The starting design is a 90-residue helical minibinder set against the ribosomal silencing factor RsfS from Mycoplasmatota. Its second and fourth helices form the interface.

Target sequence: MKKIEVVVEALESVNLSDIEIYDMREKSPFFDYLVISSATSDRQLQAAISHITDDLAKHNFPHPRVEGKNSNSWVLIDTKDIVVNVFTKEEREYYDLEKMLVEIRKVEMNEIK

Starting binder: EKTIEEIAEEVIKSPDFSPFSARKAAIKAANAALDSPDPKEKLDELLDAIEKILDAFKKRIGDDDDDKESYRTLKRWAGAAYELVEMLVQ

This is the structural model for those sequences.
């Protein structure tokens, strides 16, 4: 199972919404995919951390680095080649990370599943 | 609103300076560059702000592996933000 598939299925299993995947492979030397998603509660933010971490371990991928663990609004989960951002909807709108990504190709879900 | 330099200086001077606040400041600085009347003219200022944030963070961490990885994560995050802005204004 590909790492990006593991990550996306973990996010879907906790019912995160508005999952967008940006293909960074030819635009950044730093990582391959940027994932942005929305949570409605601190519980969903924390669940995303545990589900991604557990599912990566289950498929023999290294443990990710997590920034903002104690945040109730924005966590970053760094798996090296895939960087996952989980925001509350309000925090996602405030930081508007998508503004920088307007020319980056979005990966369609059917490319992954 | 705050200038790119003010965003960097505020996060660096904060007693709460952390990987999390640095990550947020990098995005705010990038957006300030994009929101300016001439974003291309702001590229050097954005790069300088990002380098100041990274340097300040590096000076404040210890030598253990956790701190080194935190710095690498922040560097990759901030570097990507800069490159995305650079791409849009080229």
């Amino acid at each position: 199972m590909k790492k990006i598939e593991v990550v996306v299925e973990a996010l879907e299993s906790v019912n995160l919404s508005d999952i967008e995947i940006y293909d960074m492979r030819e635009k950044s030397p730093f990582f391959d995919y940027l994932v942005i998603s929305s949570a409605t509660s601190d519980r969903q933010l924390q669940a995303a951390i545990s589900h991604i971490t557990d599912d990566l371990a289950k498929h023999n991928f290294p443990h990710p680095r997590v920034e903002g663990k104690n945040s109730n609004s924005w966590v970053l989960i760094d798996t090296k080649d895939i960087v996952v951002n989980v925001f509350t909807k309000e925090e996602r709108e405030y930081y508007d990370l998508e503004k920088m990504l307007v020319e980056i190709r979005k990966v369609e879900m059917n490319e992954i599943k | 609103e705050k200038t790119i330099e003010e965003i960097a200086e505020e996060v660096i001077k904060s007693p709460d300076f952390s990987p999390f606040s640095a990550r947020k400041a990098a995005i705010k600085a990038a957006n300030a560059a994009l929101d300016s009347p001439d974003p291309k003219e702001k590229l050097d200022e954005l790069l300088d702000a990002i380098e100041k944030i990274l340097d300040a963070f590096k000076k404040r961490i210890g030598d253990d592996d956790d701190d080194k990885e935190s710095y690498r994560t922040l560097k990759r995050w901030a570097g990507a933000a800069y490159e995305l802005v650079e791409m849009l204004v080229q």

From the second helix, Phe20, Arg23 and Lys24 gather around the target's Trp74, while Ile27 rests on the target's Tyr95, Leu97 and Met100. From the fourth, Trp77 and Leu84 cover hydrophobic surface, and Thr73 and Arg76 engage the target's Asp78. Every structure and effect on binding described here comes from a computational prediction, not a measurement.

What does Phe20→Met do in the second helix? It is predicted to be beneficial, and the variant becomes the best design so far. Phenylalanine lay against the target's Ser71 and Trp74; methionine keeps Trp74 and exchanges Ser71 for Glu67 and Gly68. A flexible nonpolar chain may follow this surface better than a rigid ring.

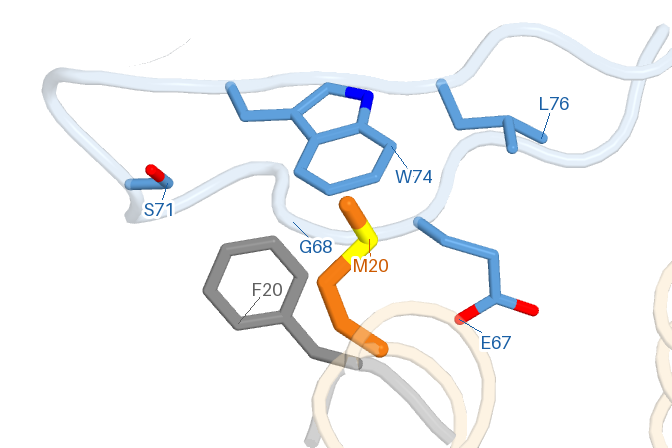
Phe20→Met near the target's Glu67, Gly68, Ser71 and Trp74, with the old side chain gray, the new one orange and target residues blue. Throughout, dashed lines are the polar contacts of just the one model drawn; the discussion ignores those that don't recur across predictions.

How does the fourth helix take Arg72→Asp together with Met87→Gln? The variant ranks better, and both substitutions are carried forward. Arg72 had no lasting contact, whereas aspartate forms a salt bridge with the target's Lys80, despite lying near the like-charged Asp78. Gln87 stays against the target's Lys27, as methionine did, and adds a hydrogen bond to its backbone. Either new polar contact could be responsible.

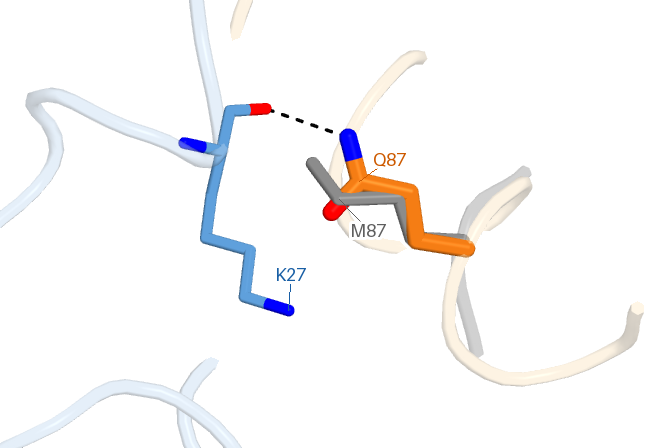
Met87→Gln beside the target's Lys27.

What about Ala80→Met and Ala81→Pro, side by side in that helix? A large loss is predicted, so both alanines stay. Met80 keeps the target's Phe31 and also reaches Met24, and Pro81 presses on the target's Met100, which alanine only grazed. Proline lacks the amide hydrogen a helix needs, and methionine may crowd the interface, but their effects cannot be separated.

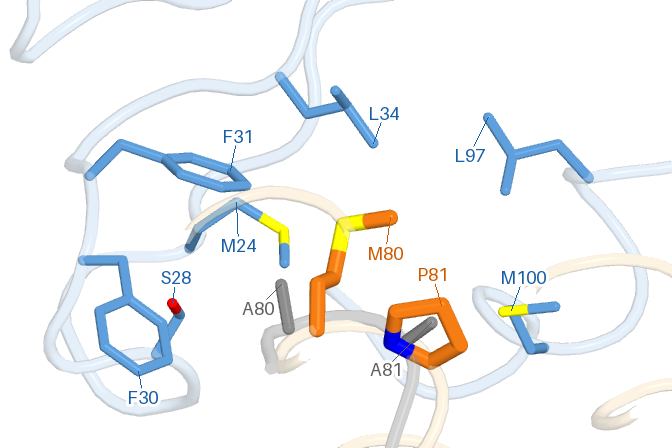
Ala80→Met and Ala81→Pro near the target's Met24, Phe31 and Met100.

Where does combining Asp66→Gln with Arg76→Trp lead? This variant is far inferior by the score and is dropped. Gln66 gives up a salt bridge with the target's Arg65. Trp76 keeps the target's Phe30 and adds Phe31, but loses arginine's salt bridge with Asp78 and hydrogen bond to the Lys80 backbone. The binder's Asp72 also loses its salt bridge. Aromatic packing seems a poor exchange for these charged pairs.

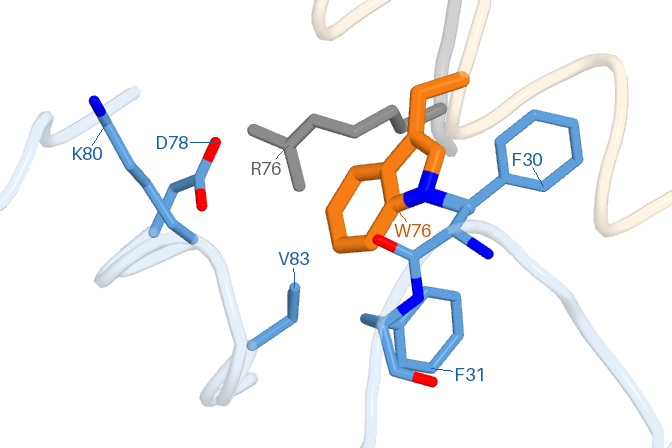
Arg76→Trp among the target's Phe30, Phe31, Asp78 and Lys80.

What follows from Lys28→Leu and Trp77→Leu, one on each interface helix? The pair is predicted to be neutral and is not kept. Leu28 retains the target's Tyr95 and adds Tyr94. Leu77 holds the target's Leu76 and Val83 and gains Phe31, but no longer reaches Trp74, Asn85 or Leu97. A smaller hydrophobe may suffice here, unless one substitution offsets the other.

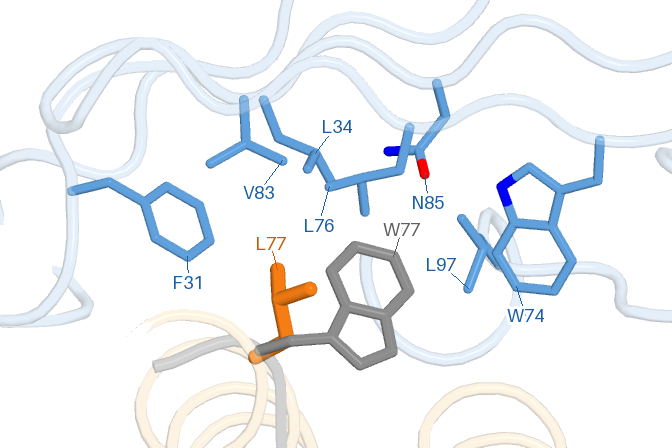
Trp77→Leu with the target's Phe31, Trp74, Leu76, Val83, Asn85 and Leu97.

What is the effect of Arg23→Ile in the second helix? It is predicted to stabilize the complex, giving a new best design so far. Arginine formed a salt bridge with the target's Glu67 and touched Leu76. Isoleucine gives up the charge pairing but lies against both residues and Trp74 too. This patch apparently values compact hydrophobic packing above that salt bridge.

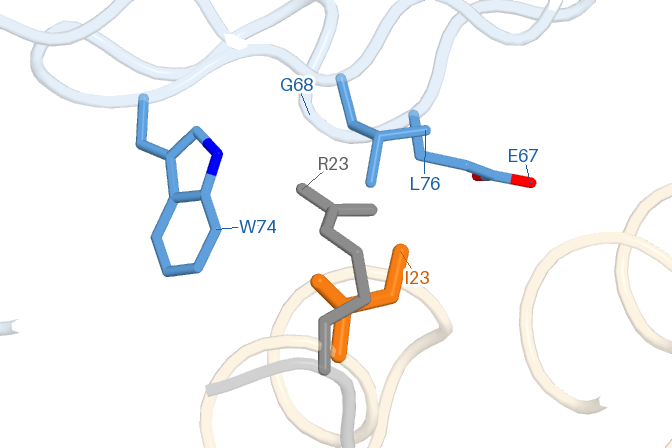
Arg23→Ile beside the target's Glu67, Trp74 and Leu76.

How does Thr73→Asn fare in the fourth helix? It ranks far worse, and threonine remains. Both side chains hydrogen-bond to the target's Asp78, but only threonine also packs against it. The binder's Ser70 and Ile23 lose their contacts with the target's Glu67 as well. Threonine's branched shape probably matters alongside its hydroxyl.

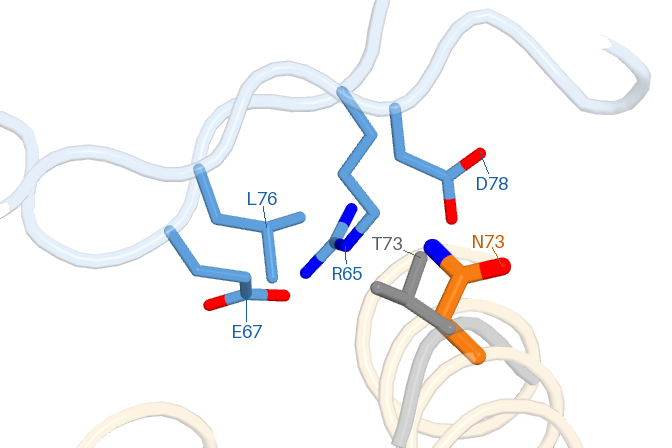
Thr73→Asn near the target's Glu67 and Asp78.

What comes of shortening two side chains, with Ile27→Val and Glu83→Asp? The ranking hardly moves, and neither is adopted. Val27 meets the target's Tyr95, Leu97 and Met100 just as isoleucine did. Position 83 trades packing on the target's Phe30 for packing and a hydrogen bond with Ser28. Both substitutions preserve the side chain's chemistry, which may explain the tolerance.

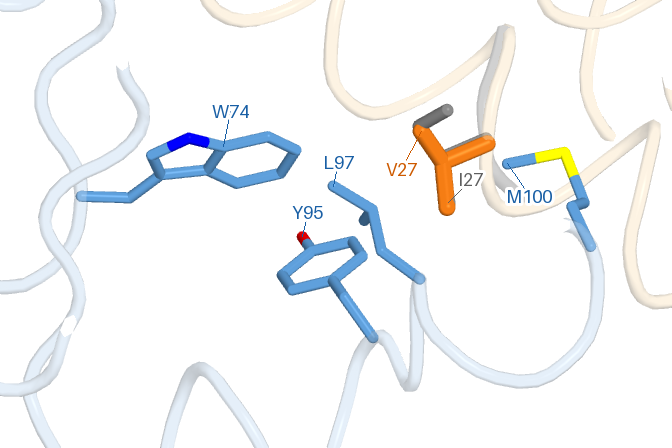
Ile27→Val against the target's Tyr95, Leu97 and Met100.

What happens with Ala81→Phe on its own? It is predicted to destabilize the complex severely and is discarded. Where alanine scarcely reached the target's Met100, the ring contacts both Met100 and Leu97. Meanwhile the binder's Trp77 comes off the target's Trp74, and Ile23 off Glu67. The added bulk seems to displace its neighbours, so new contacts need not mean a better fit.

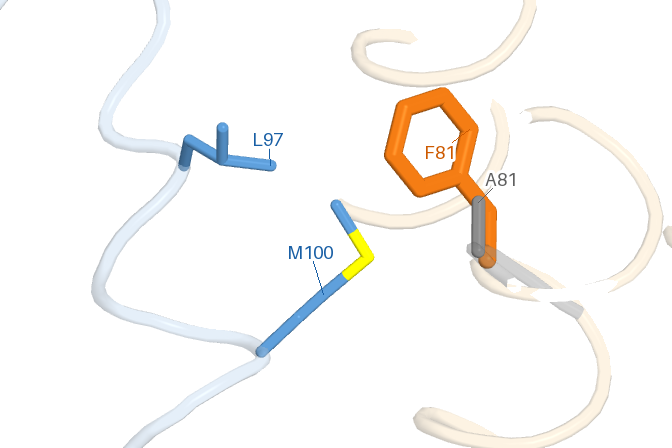
Ala81→Phe beside the target's Leu97 and Met100.

Does Gln87→Ile, near the binder's C-terminus, make a difference? The two designs rank about equally, so glutamine stays. Isoleucine cannot hydrogen-bond to the backbone of the target's Lys27, but still touches that residue and adds Glu103. That hydrogen bond appears dispensable.

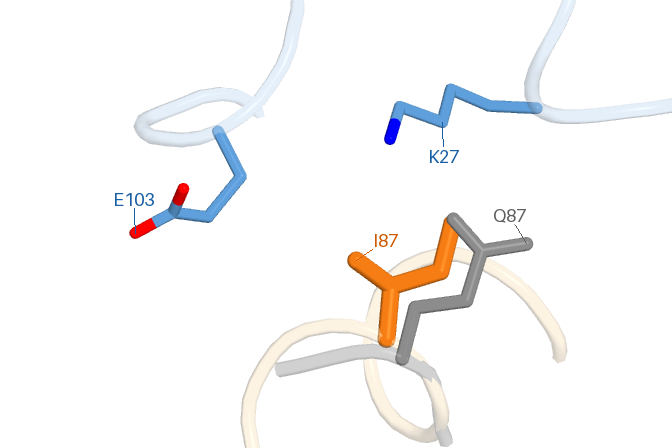
Gln87→Ile with the target's Lys27 and Glu103.

And Leu84→Arg, a turn earlier in the helix? Its predicted effect is neutral, and leucine is retained. Leucine packed against the target's Met24, Met100 and Ile104. Arginine keeps Met24 and Ile104 and hydrogen-bonds to the backbones of Met100 and Val102, while the binder's Gln87 and Leu88 lose some packing. Its long aliphatic stem plausibly stands in for leucine while its tip finds polar partners.

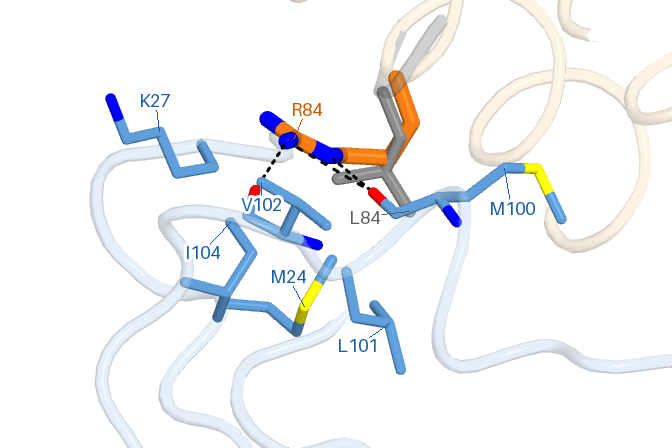
Leu84→Arg among the target's Met24, Met100, Val102 and Ile104.

How about Pro19→Ala, early in the second helix? Neither gain nor loss is predicted, and proline stays. Both residues touch the target's Glu67, suggesting that this contact does not need the ring.

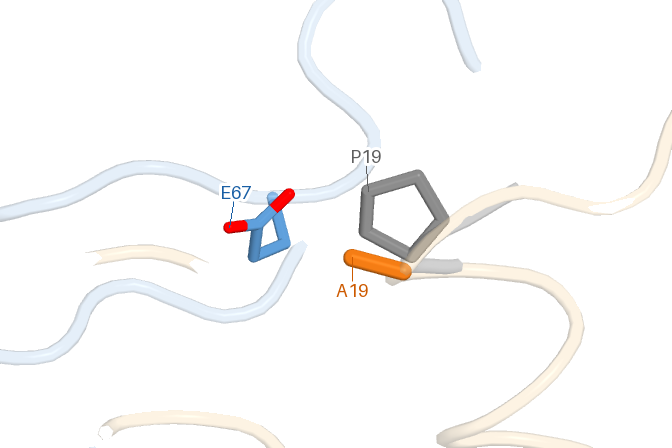
Pro19→Ala next to the target's Glu67.

What do Glu5→Lys in the first helix and Ala22→Gly in the second do together? They are predicted to be strongly deleterious and are rejected. Neither position holds a steady target contact before or after, so direct contacts do not explain the result. Glycine may weaken the helix, or the charge reversal may disturb the fold; the binder's Ile23 and Trp77 each lose a target contact.

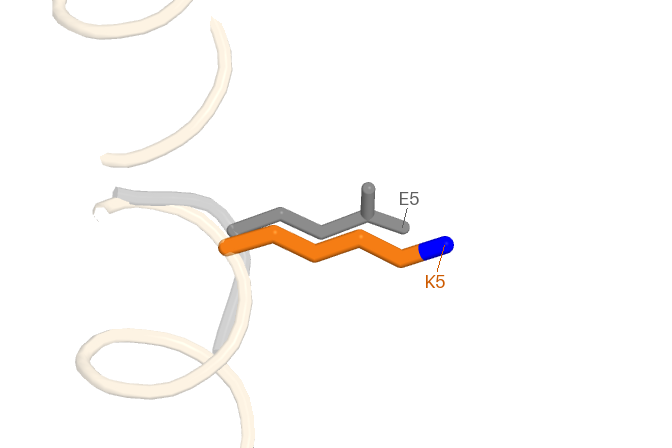
Glu5→Lys, with no target residue close enough to be drawn.

What results from Leu88→Ile at the end of the fourth helix? It ranks level with the best design so far and is not taken up. Isoleucine keeps the target's Met100 and Val102 and loses Glu103, so covering the two nonpolar residues may be enough.

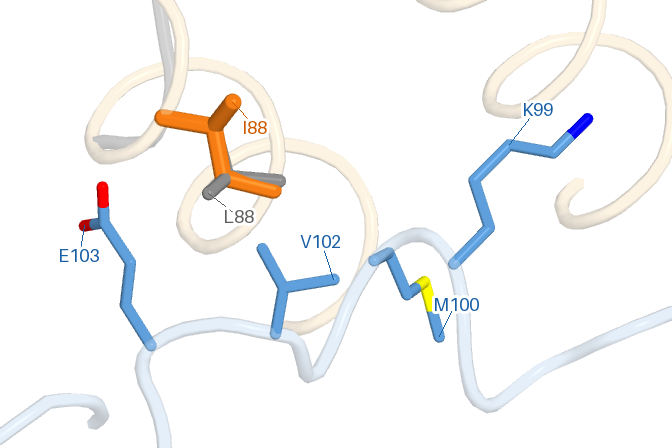
Leu88→Ile near the target's Met100, Val102 and Glu103.

How do Ala49→Gly in the third helix and Gly79→Leu in the fourth turn out? The pair is inferior by the score and is set aside. Position 49 has no steady target contact either way. Leu79 settles on the target's Phe30, which glycine only brushed, but the binder's Trp77 shifts from the target's Trp74 and Val83 toward Phe31. Either new bulk or a loosened third helix could be the cause.

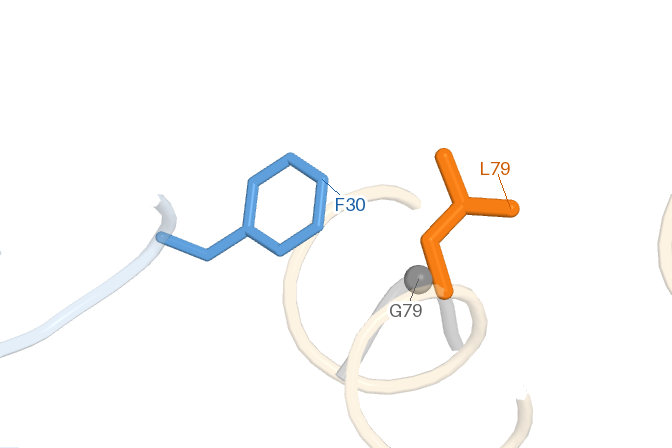
Gly79→Leu beside the target's Phe30.

What does Lys28→Ile change? It is predicted to be neutral, so lysine remains. Isoleucine rests on the target's Tyr95 as lysine did, suggesting that this contact uses the carbon chain rather than the charge.

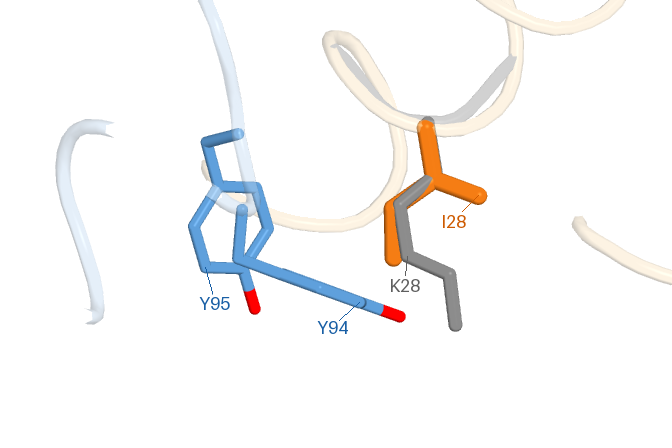
Lys28→Ile near the target's Tyr94 and Tyr95.

What if Ile27→Val is paired with Lys52→Asp in the third helix? The variant ranks much the same and is not carried forward. Valine again preserves the contacts with the target's Tyr95, Leu97 and Met100, and position 52 stays clear of the interface with either charge.

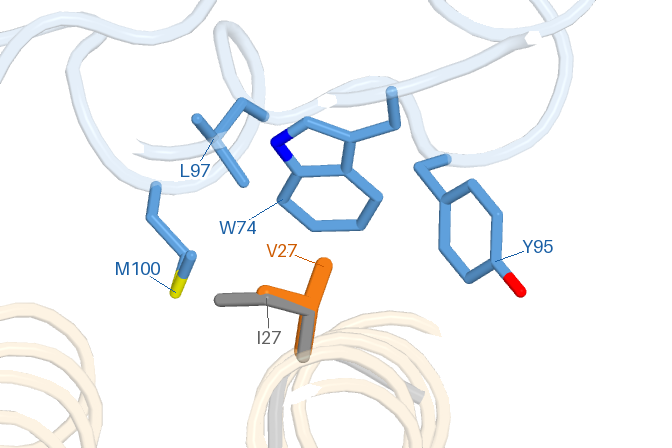
Ile27→Val with the target's Tyr95, Leu97 and Met100.

What does Met20→Lys bring? It brings a large predicted loss, and methionine is kept. Lysine retains the target's Gly68 and Trp74 and hydrogen-bonds to Ser71 and the Trp74 backbone, but leaves Glu67. The binder's Ile23 loses the target's Glu67 and Leu76, and Trp77 loses Trp74. A charge here seems to upset the hydrophobic cluster more than the hydrogen bonds repay.

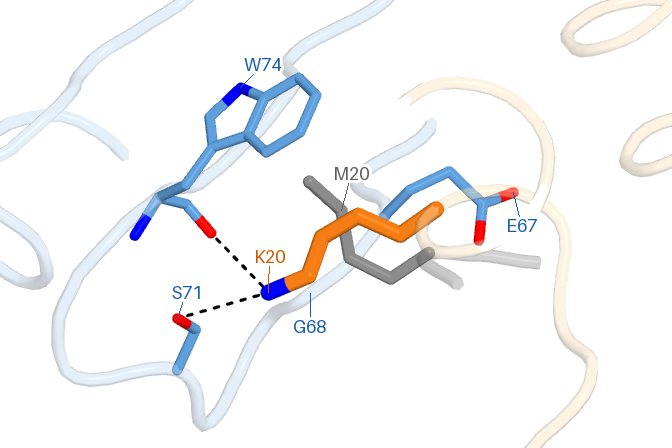
Met20→Lys among the target's Glu67, Gly68, Ser71 and Trp74.

How does Gln87→Ser compare? It is about equal by the score, and glutamine stays. Serine hydrogen-bonds to the target's Lys27 without glutamine's packing. Since isoleucine is tolerated too, this position seems undemanding.

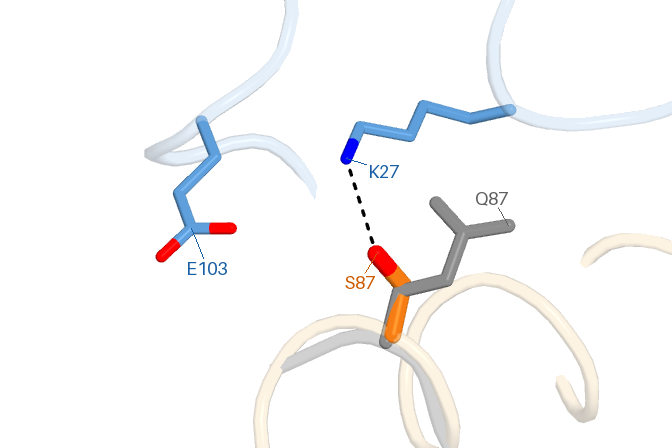
Gln87→Ser near the target's Lys27 and Glu103.

The best design overall carries Phe20→Met, Arg23→Ile, Arg72→Asp and Met87→Gln. It ranks far better than the start, and its interface is predicted with confidence.

Final binder: EKTIEEIAEEVIKSPDFSPMSAIKAAIKAANAALDSPDPKEKLDELLDAIEKILDAFKKRIGDDDDDKESYDTLKRWAGAAYELVEQLVQ

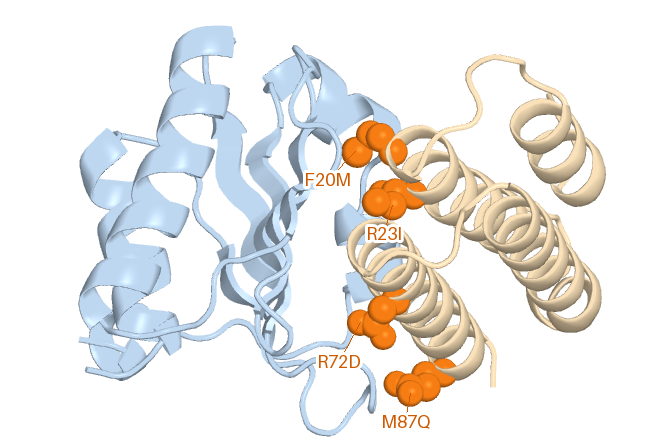
The final complex, with the target pale blue, the binder pale orange and side chains that differ from the start as orange spheres.

The predictions favor a nonpolar core on the target's Trp74, Leu76, Leu97 and Met100: flexible methionine at binder position 20, isoleucine at 23, isoleucine or valine at 27, and a hydrophobe at 77. Beside it, they favor Thr73 and Arg76 on the target's Asp78, with Asp66 and Asp72 facing its Arg65 and Lys80, although of these only Thr73 was tested alone. Binder positions 19, 28, 84, 87 and 88 allow some latitude.

The predictions argue against lysine at binder position 20, asparagine at 73 and bulk at 81. Less certainly, since these substitutions came in pairs, they discourage enlarging positions 79 and 80, stripping the charges from 66 and 76, and putting proline or new glycines within the helices.